Scientist: This site on a DUF306 domain-containing protein from Actinomycetes mixes greasy valine and methionine side chains with hydroxyl groups, exposed backbone and an arginine. How does a nanobody cover the nonpolar parts without leaving polar groups buried and unpaired?

The target sequence is: MSACAAPQAGAAGTWGTDAQGKPQLVLADDGGLTGTDGCNRLVGSWELKDGTVQFGQVASTMMFCDGVDTWLSGLSTGRVDGSTLHILDVDGHEIGTLARS

The starting nanobody is: QVQLVETGGGLVQPGGSLRLSCTASGFTFSILMDNWVRQAPGKGLEWLSSIIGRNDRILYADSVKGRFTISRDNAKNTLYLQMNSLQPDDTAVYFCAKVVDSGGRGGMDYWGQGTQVTVSS

Predicted structure:
Amino acid sequence: MSACAAPQAGAAGTWGTDAQGKPQLVLADDGGLTGTDGCNRLVGSWELKDGTVQFGQVASTMMFCDGVDTWLSGLSTGRVDGSTLHILDVDGHEIGTLARS
Amino acid sequence: QVQLVETGGGLVQPGGSLRLSCTASGFTFSILMDNWVRQAPGKGLEWLSSIIGRNDRILYADSVKGRFTISRDNAKNTLYLQMNSLQPDDTAVYFCAKVVDSGGRGGMDYWGQGTQVTVSS
Repeated sequence: MSACAAPQAGAAGTWGTDAQGKPQLVLADDGGLTGTDGCNRLVGSWELKDGTVQFGQVASTMMFCDGVDTWLSGLSTGRVDGSTLHILDVDGHEIGTLARS
Repeated sequence: QVQLVETGGGLVQPGGSLRLSCTASGFTFSILMDNWVRQAPGKGLEWLSSIIGRNDRILYADSVKGRFTISRDNAKNTLYLQMNSLQPDDTAVYFCAKVVDSGGRGGMDYWGQGTQVTVSS
């Protein structure tokens, strides 16, 4: 079965919104990762393996922001489902989603 | 042995400018991200700007876009923050912070001691 390739060749791109206090990830074509959990700045790497996004060592600043839900800081893996990136923690539990932007 | 030292703070009138410097020594790690952060009296830390180590991408918080400019001189191991159009709200201790690749050893960022910026008439 030959499927017409959608513009979904991988997980590269921007996920989430560029808004204060909101999580965002930018997955660069070269395997680099930047972003924010809404408070801290994130930097690291990613690769796509069998439909699963494997986040490499993700480092961050270590600030405290009162009132900000920093759930994205718990990221470990991701799963692309159309225009949605599902973020999972180290235990494999889904901790949130980000929309492709 | 790792040390970050901020300089260039001081007292300035509203509308004025200052250039902060952050000089690094003793680093044996790759720098993943260079950052400026501030803390106003009685408030939490506020991220201002970053340079990403691998590709030199520059990011700014909305509160400082257009007024502050981050730059780096690798030959001098120095990170800069040019601050223009300063207002009393910019009064804070300004810190540089580096996020490093420590090879998974923990301790992912290093901070300087800070430099005081006071904007007052």

Colleague: Every structure and binding outcome here is a computational estimate, and none has been measured. Numbering is sequential along each chain, with no antibody scheme. The target presents T34, R41 and V43 on strands, and Q57 through M63 on a loop. Each variant is built on and compared with the template, meaning the best design so far.

Scientist: What happens when the binder takes L32D, S50T, G104A and D109A together?

Colleague: L32 rests on target V43, while S50 and G104 graze target R41 and Q57, respectively. D109 lies against target M62 and hydrogen-bonds to its backbone. The set is predicted to be harmful, and no reliable pose emerges. Alanine's side chain cannot make that hydrogen bond, but any of the mutations could contribute.

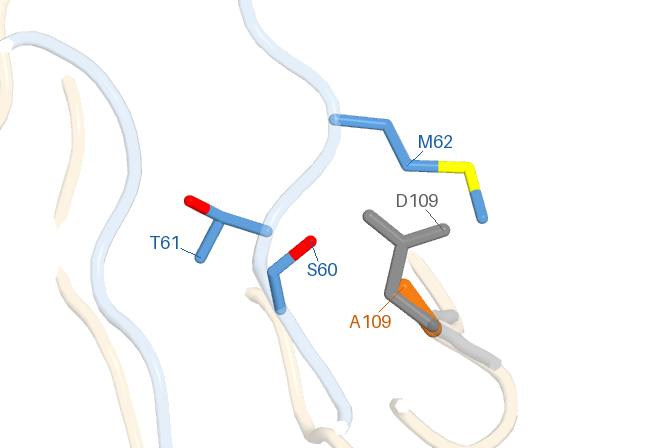
Binder D109A is overlaid on the template's pose near target S60, T61 and M62, with the old side chain gray, the new one orange and target residues blue. Each close-up shows one of several predicted models, with close polar atoms joined by dashes; a bond that most other predictions lack is treated as absent in the text.

Scientist: What about N35G with D109L?

Colleague: N35 lightly touches target R41 and T61, and D109 holds the backbone of target M62. This variant is expected to be a far weaker binder. Its placement is uncertain, but leucine may leave that backbone unpaired, and glycine may loosen the binder's own structure.

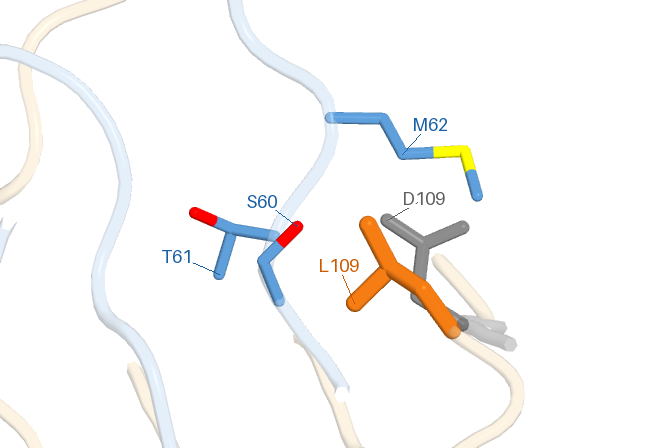
Binder D109L is superimposed on the template beside target S60, T61 and M62.

Scientist: And L32D alone?

Colleague: That replaces the CDR1 leucine lying against target V43, and it is predicted to be harmful. There is no dependable pose to inspect. A plausible cost is stripping water from a carboxylate beside a valine that offers nothing in return.

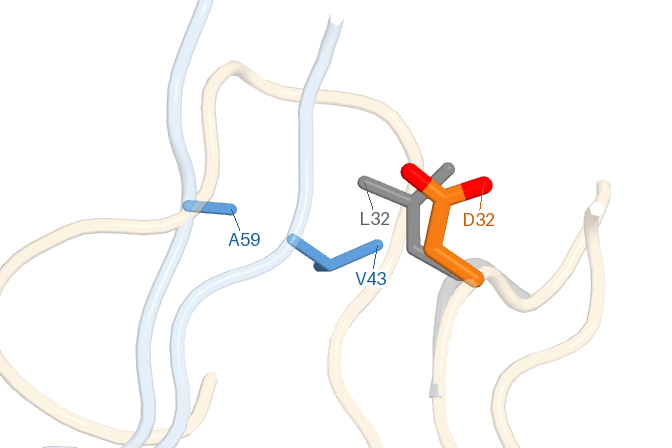
Binder L32D appears in the template's pose with target V43 and A59.

Scientist: How does the combination of S50Y, L59W, V99Y and G104N fare?

Colleague: Binder S50 and L59 skim target R41, G104 skims target Q57, and V99 nestles against target A59, S60 and T61. A weaker binder is expected, with no clear docking position. Every mutation adds bulk, so crowding is possible, though it cannot be pinned on one residue.

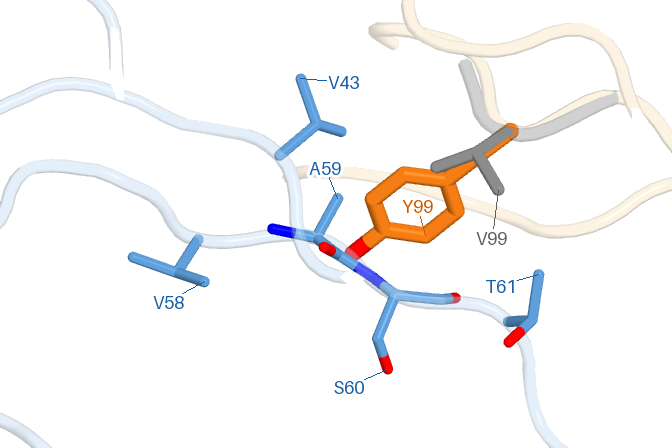
Binder V99Y is laid onto the template's pose near target V43 and V58 through T61.

Scientist: What does the charge reversal R57E do?

Colleague: R57, in the binder's CDR2, only brushes target V26 and T34. The reversal is predicted to be harmful and leaves the pose unresolved. Such faint contacts do not explain the loss.

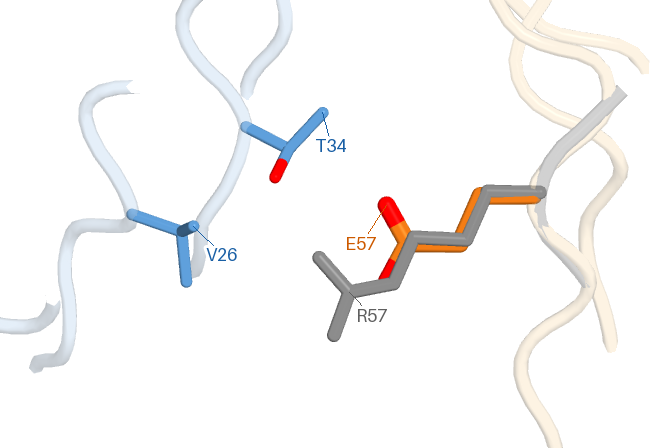
Binder R57E is overlaid on the template near target V26 and T34.

Scientist: Suppose the mutations are R57Y, L59Q, D101S and G104L.

Colleague: R57 grazes target V26 and T34, L59 grazes target R41, and G104 grazes target Q57, while D101 has no lasting contact. The variant is expected to bind more weakly. Without a trustworthy pose, the cause remains open.

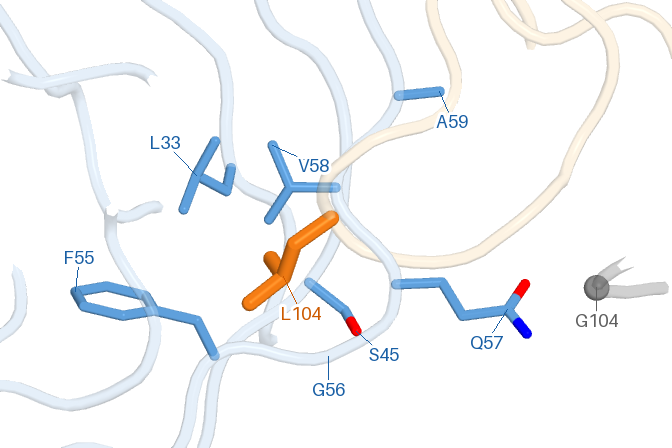
Binder G104L is shown in the template's pose near target L33, S45 and F55 through A59.

Scientist: And M33Q, R54Y, L59D and D109N?

Colleague: M33 lies across target R41 and V43, and D109 bonds to the backbone of target M62. R54 just reaches target G32 and G44, as L59 does target R41. Together these are predicted to be very harmful. No pose is convincing, but making position 33 polar while removing the charge at 109 might disturb both the strand and loop contacts.

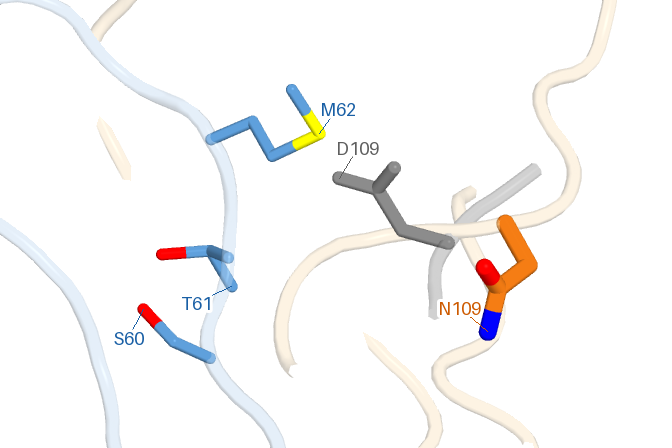
Binder D109N is shown with target S60, T61 and M62.

Scientist: What if CDR1 takes two tyrosines, M33Y and N35Y?

Colleague: M33 covers target R41 and V43, with N35 at the fringe of target R41 and T61. The expected result is a weaker binder, whose orientation is unclear. Two rigid rings may fit poorly where a flexible methionine and a small amide sit.

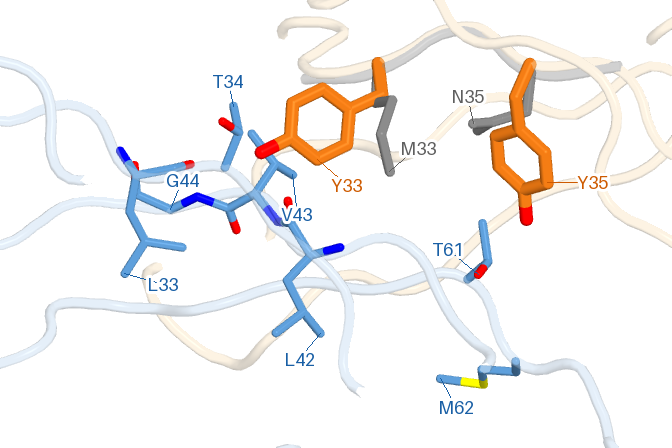
Binder M33Y and N35Y are superimposed on the template near target residues including T34, V43 and T61.

Scientist: How about M33P by itself?

Colleague: It replaces the same methionine against target R41 and V43, and is predicted to be harmful. The new contacts are uncertain. Proline has less reach and also restricts the backbone, so lost packing or a distorted CDR1 could be responsible.

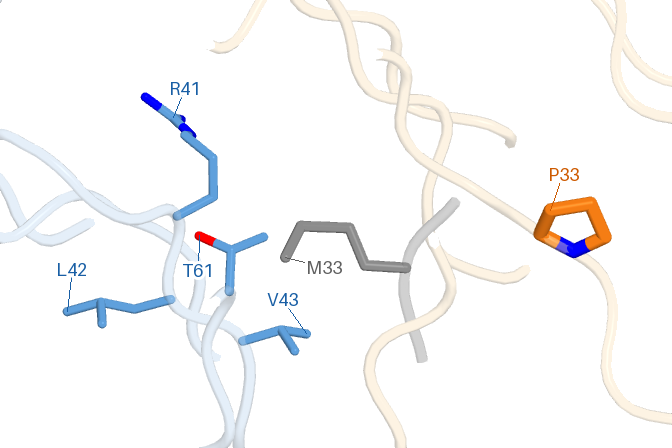
Binder M33P is placed in the template's pose beside target R41, L42, V43 and T61.

Scientist: What comes of L59E with G107S?

Colleague: L59 in CDR2 makes glancing contact with target R41, and G107 in CDR3 has no steady partner. The pair is predicted to be helpful, and this variant becomes the template. E59 forms a salt bridge with target R41 and both touches and hydrogen-bonds to target T34, while S107 settles against target A59. Pairing those polar strand residues probably helps, but both mutations add contacts, so neither gets sole credit.

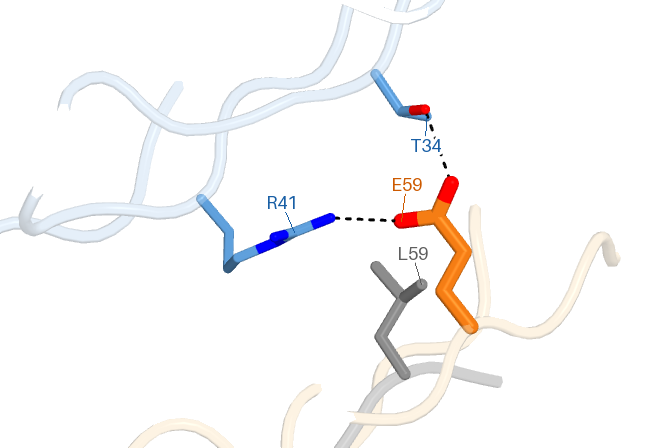
Binder L59E is shown with target T34 and R41.

Scientist: From there, what about R57L, E59Q, D101E and S102Y?

Colleague: R57 brushes target T34, E59 engages target T34 and R41, and D101 and S102 make no persistent contact. This is expected to be a stronger binder, so all four mutations carry forward. Q59 trades the salt bridge for a hydrogen bond to target R41 and keeps its hold on target T34, suggesting that position 59 needs no charge. L57, E101 and Y102 have no steady target partners, so the contacts do not account for the gain.

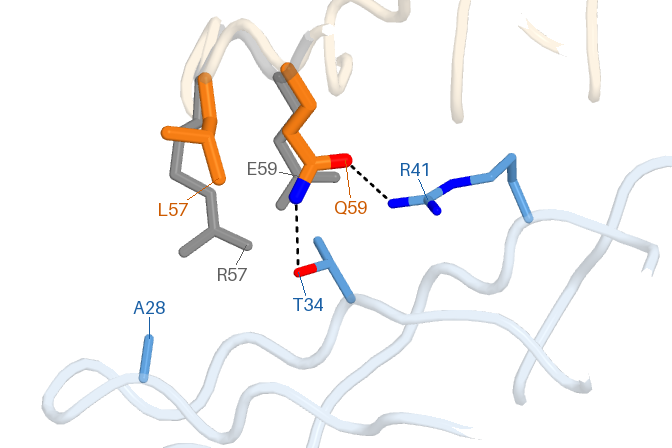
Binder E59Q and R57L are shown with target A28, T34 and R41.

Scientist: What do M33W, N35Q, Q59L and D109V do together?

Colleague: M33 covers target R41 and V43, and N35 skims target R41 and T61. Q59 bonds to target T34 and R41, while D109 rests on target T61 and M62, bonding to the latter's backbone. A much weaker binder is expected, with no settled pose. Leucine and valine side chains cannot supply those hydrogen bonds, and tryptophan may crowd the strand.

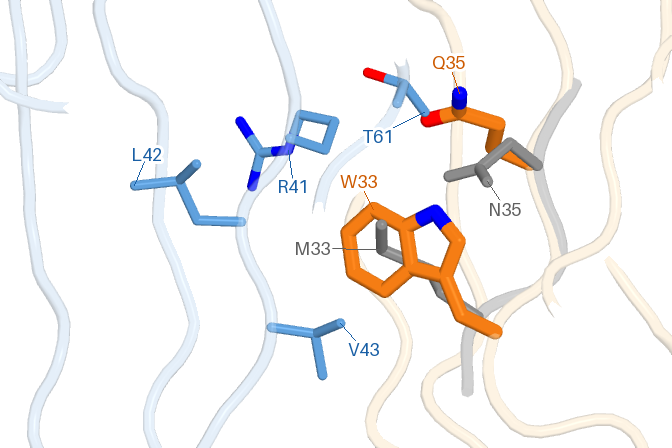
Binder M33W and N35Q are overlaid on the template near target R41, L42, V43 and T61.

Scientist: And S107W alone?

Colleague: The binder's serine sits against target A59. Tryptophan is predicted to be helpful and joins the template. It keeps that contact and extends to target Q57, S60 and M62. As the only mutation, it earns the credit, probably because its broad ring covers loop surface that serine cannot reach.

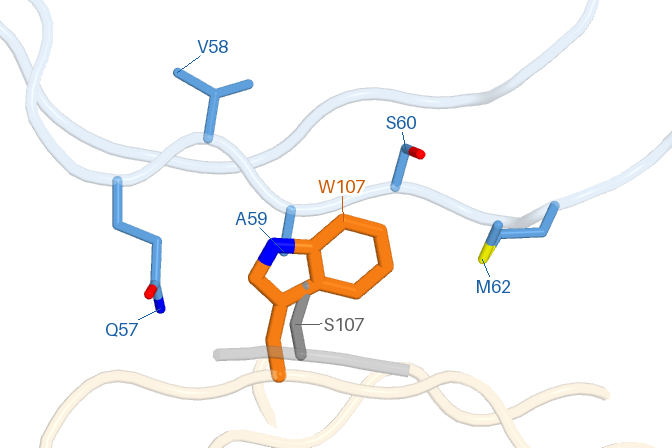
Binder S107W is shown with target Q57, V58, A59, S60 and M62.

Scientist: What is the effect of M33E plus G106E?

Colleague: M33 leans on target R41 and V43, and G106 grazes target Q57. These mutations are predicted to be highly harmful, leaving no reliable pose. A nearby arginine does not guarantee a salt bridge, and E33 may instead bury its charge against the valine. Losing glycine could also strain CDR3.

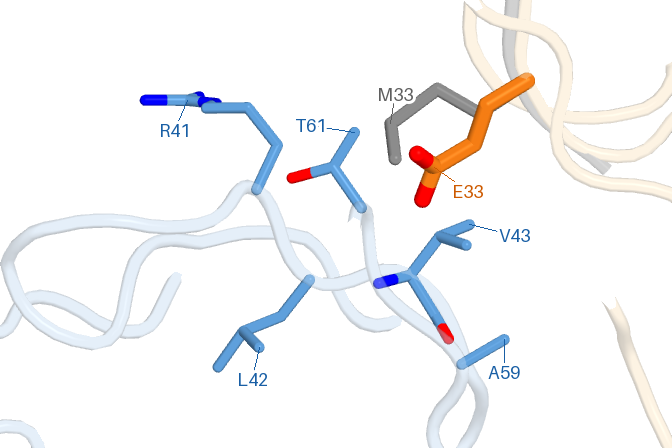
Binder M33E appears in the template's pose near target R41, L42, V43, A59 and T61.

Scientist: How do L32F, M33Y, V99E and D109M fare?

Colleague: In this template, L32 only brushes target V43 and A59, while M33 still covers target R41 and V43. V99 meets target A59 through T61, and D109 meets target T61 and M62 with its backbone bond intact. Binding is expected to be far weaker. The geometry is uncertain, but a charge at nonpolar position 99 and a nonpolar group at hydrogen-bonding position 109 could both mismatch the loop.

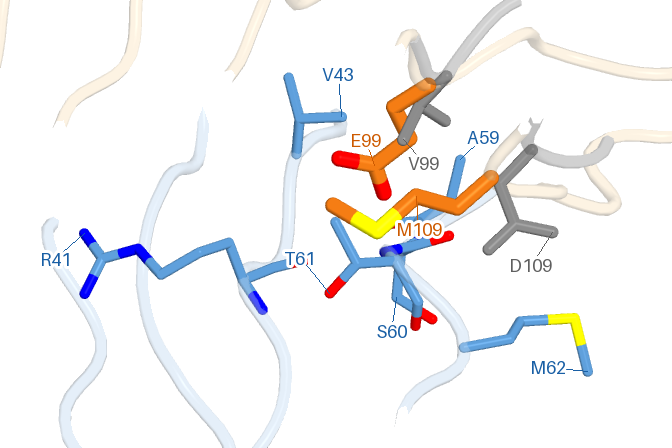
Binder D109M and V99E are laid onto the template's pose near target R41, V43 and A59 through M62.

Scientist: What about N35D, I52L, R54I and R105N?

Colleague: N35 skims target R41 and T61, I52 rests on target T34 and V43, and R105 grazes target Q57. R54 now lies against target G32 and forms a salt bridge with target D30, also hydrogen-bonding to its backbone. The combination is predicted to be very harmful. D35 and L52 keep the old contacts, and N105 gains a backbone hydrogen bond with target Q57. However, I54 loses steady contact, and binder V99 comes away from target A59. Losing the link to target D30 is a likely cause, though no variant isolates it.

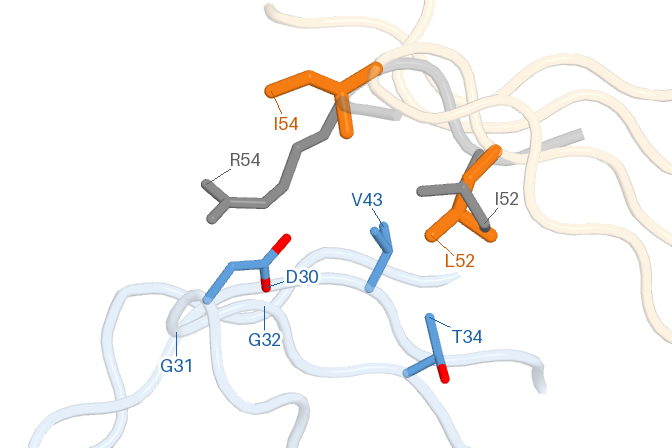
Binder I52L and R54I are shown with target D30, G31, G32, T34 and V43.

Scientist: And M33I, N35F, W107Y and D109G?

Colleague: M33 lies on target R41 and V43, and N35 brushes target R41 and T61. W107 spans target Q57, A59, S60 and M62, while D109 holds target T61 and M62. This is expected to be a much weaker binder, with no clear pose. Smaller residues at 107 and 109 may give up loop coverage and the backbone bond, although the CDR1 mutations could matter as much.

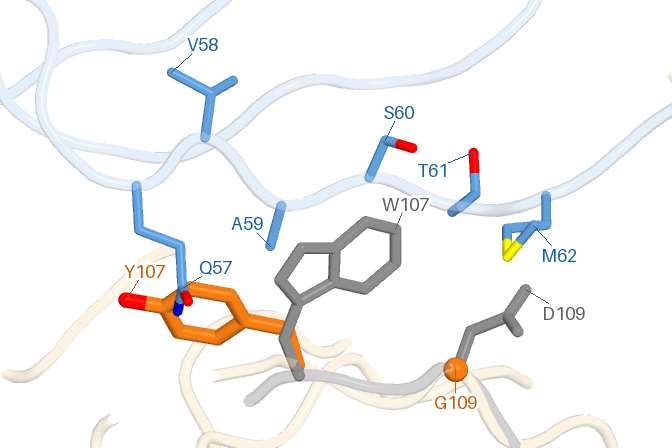
Binder W107Y and D109G are superimposed on the template beside target Q57 through M62.

Scientist: Which design comes out best overall?

Colleague: The template carrying R57L, L59Q, D101E, S102Y and G107W relative to the start. It is expected to be a far stronger binder than the starting nanobody, and its interface is modelled with confidence.

Its sequence is: QVQLVETGGGLVQPGGSLRLSCTASGFTFSILMDNWVRQAPGKGLEWLSSIIGRNDLIQYADSVKGRFTISRDNAKNTLYLQMNSLQPDDTAVYFCAKVVEYGGRGWMDYWGQGTQVTVSS

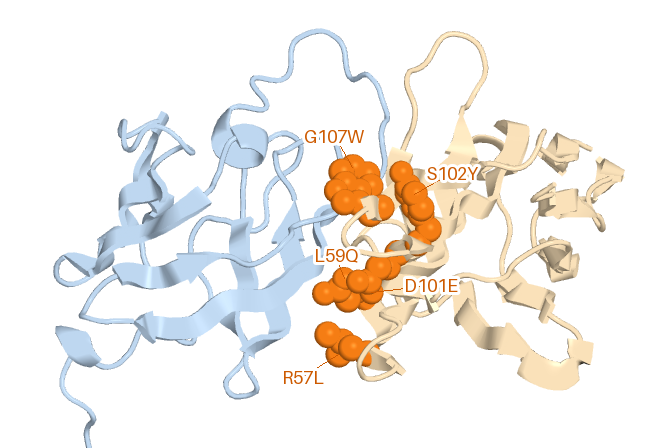
The whole final complex shows the target in pale blue and the binder in pale orange, with side chains that differ from the start as orange spheres.

Scientist: So what does this target want from a binder?

Colleague: Along the strands, the predictions favor nonpolar packing with polar partners alongside. Binder M33 covers target R41 and V43, I52 covers target T34 and V43, and framework W47 rests on target R41. Position 59 suits glutamine or glutamate paired with target T34 and R41, although L59Q also appears in a variant predicted to be weaker, so context matters. Binder R54 supplies a positive charge for target D30.

Along the loop, they favor a broad tryptophan at binder position 107, the clearest individual gain, with a compact valine at 99 and an aspartate at 109 bonding to the backbone of target M62. Framework V37, L45 and W111 give target M63 a nonpolar seat, though no variant probes them. The possible repulsion between binder D62 and target D18 is also untested.

The predictions argue against aspartate at binder position 32, glutamate at 57 and proline at 33, each harmful alone. They also favor keeping binder M33, N35, R54, V99 and D109, since every variant replacing any of them is expected to be weaker, though most of that evidence comes from combined mutations.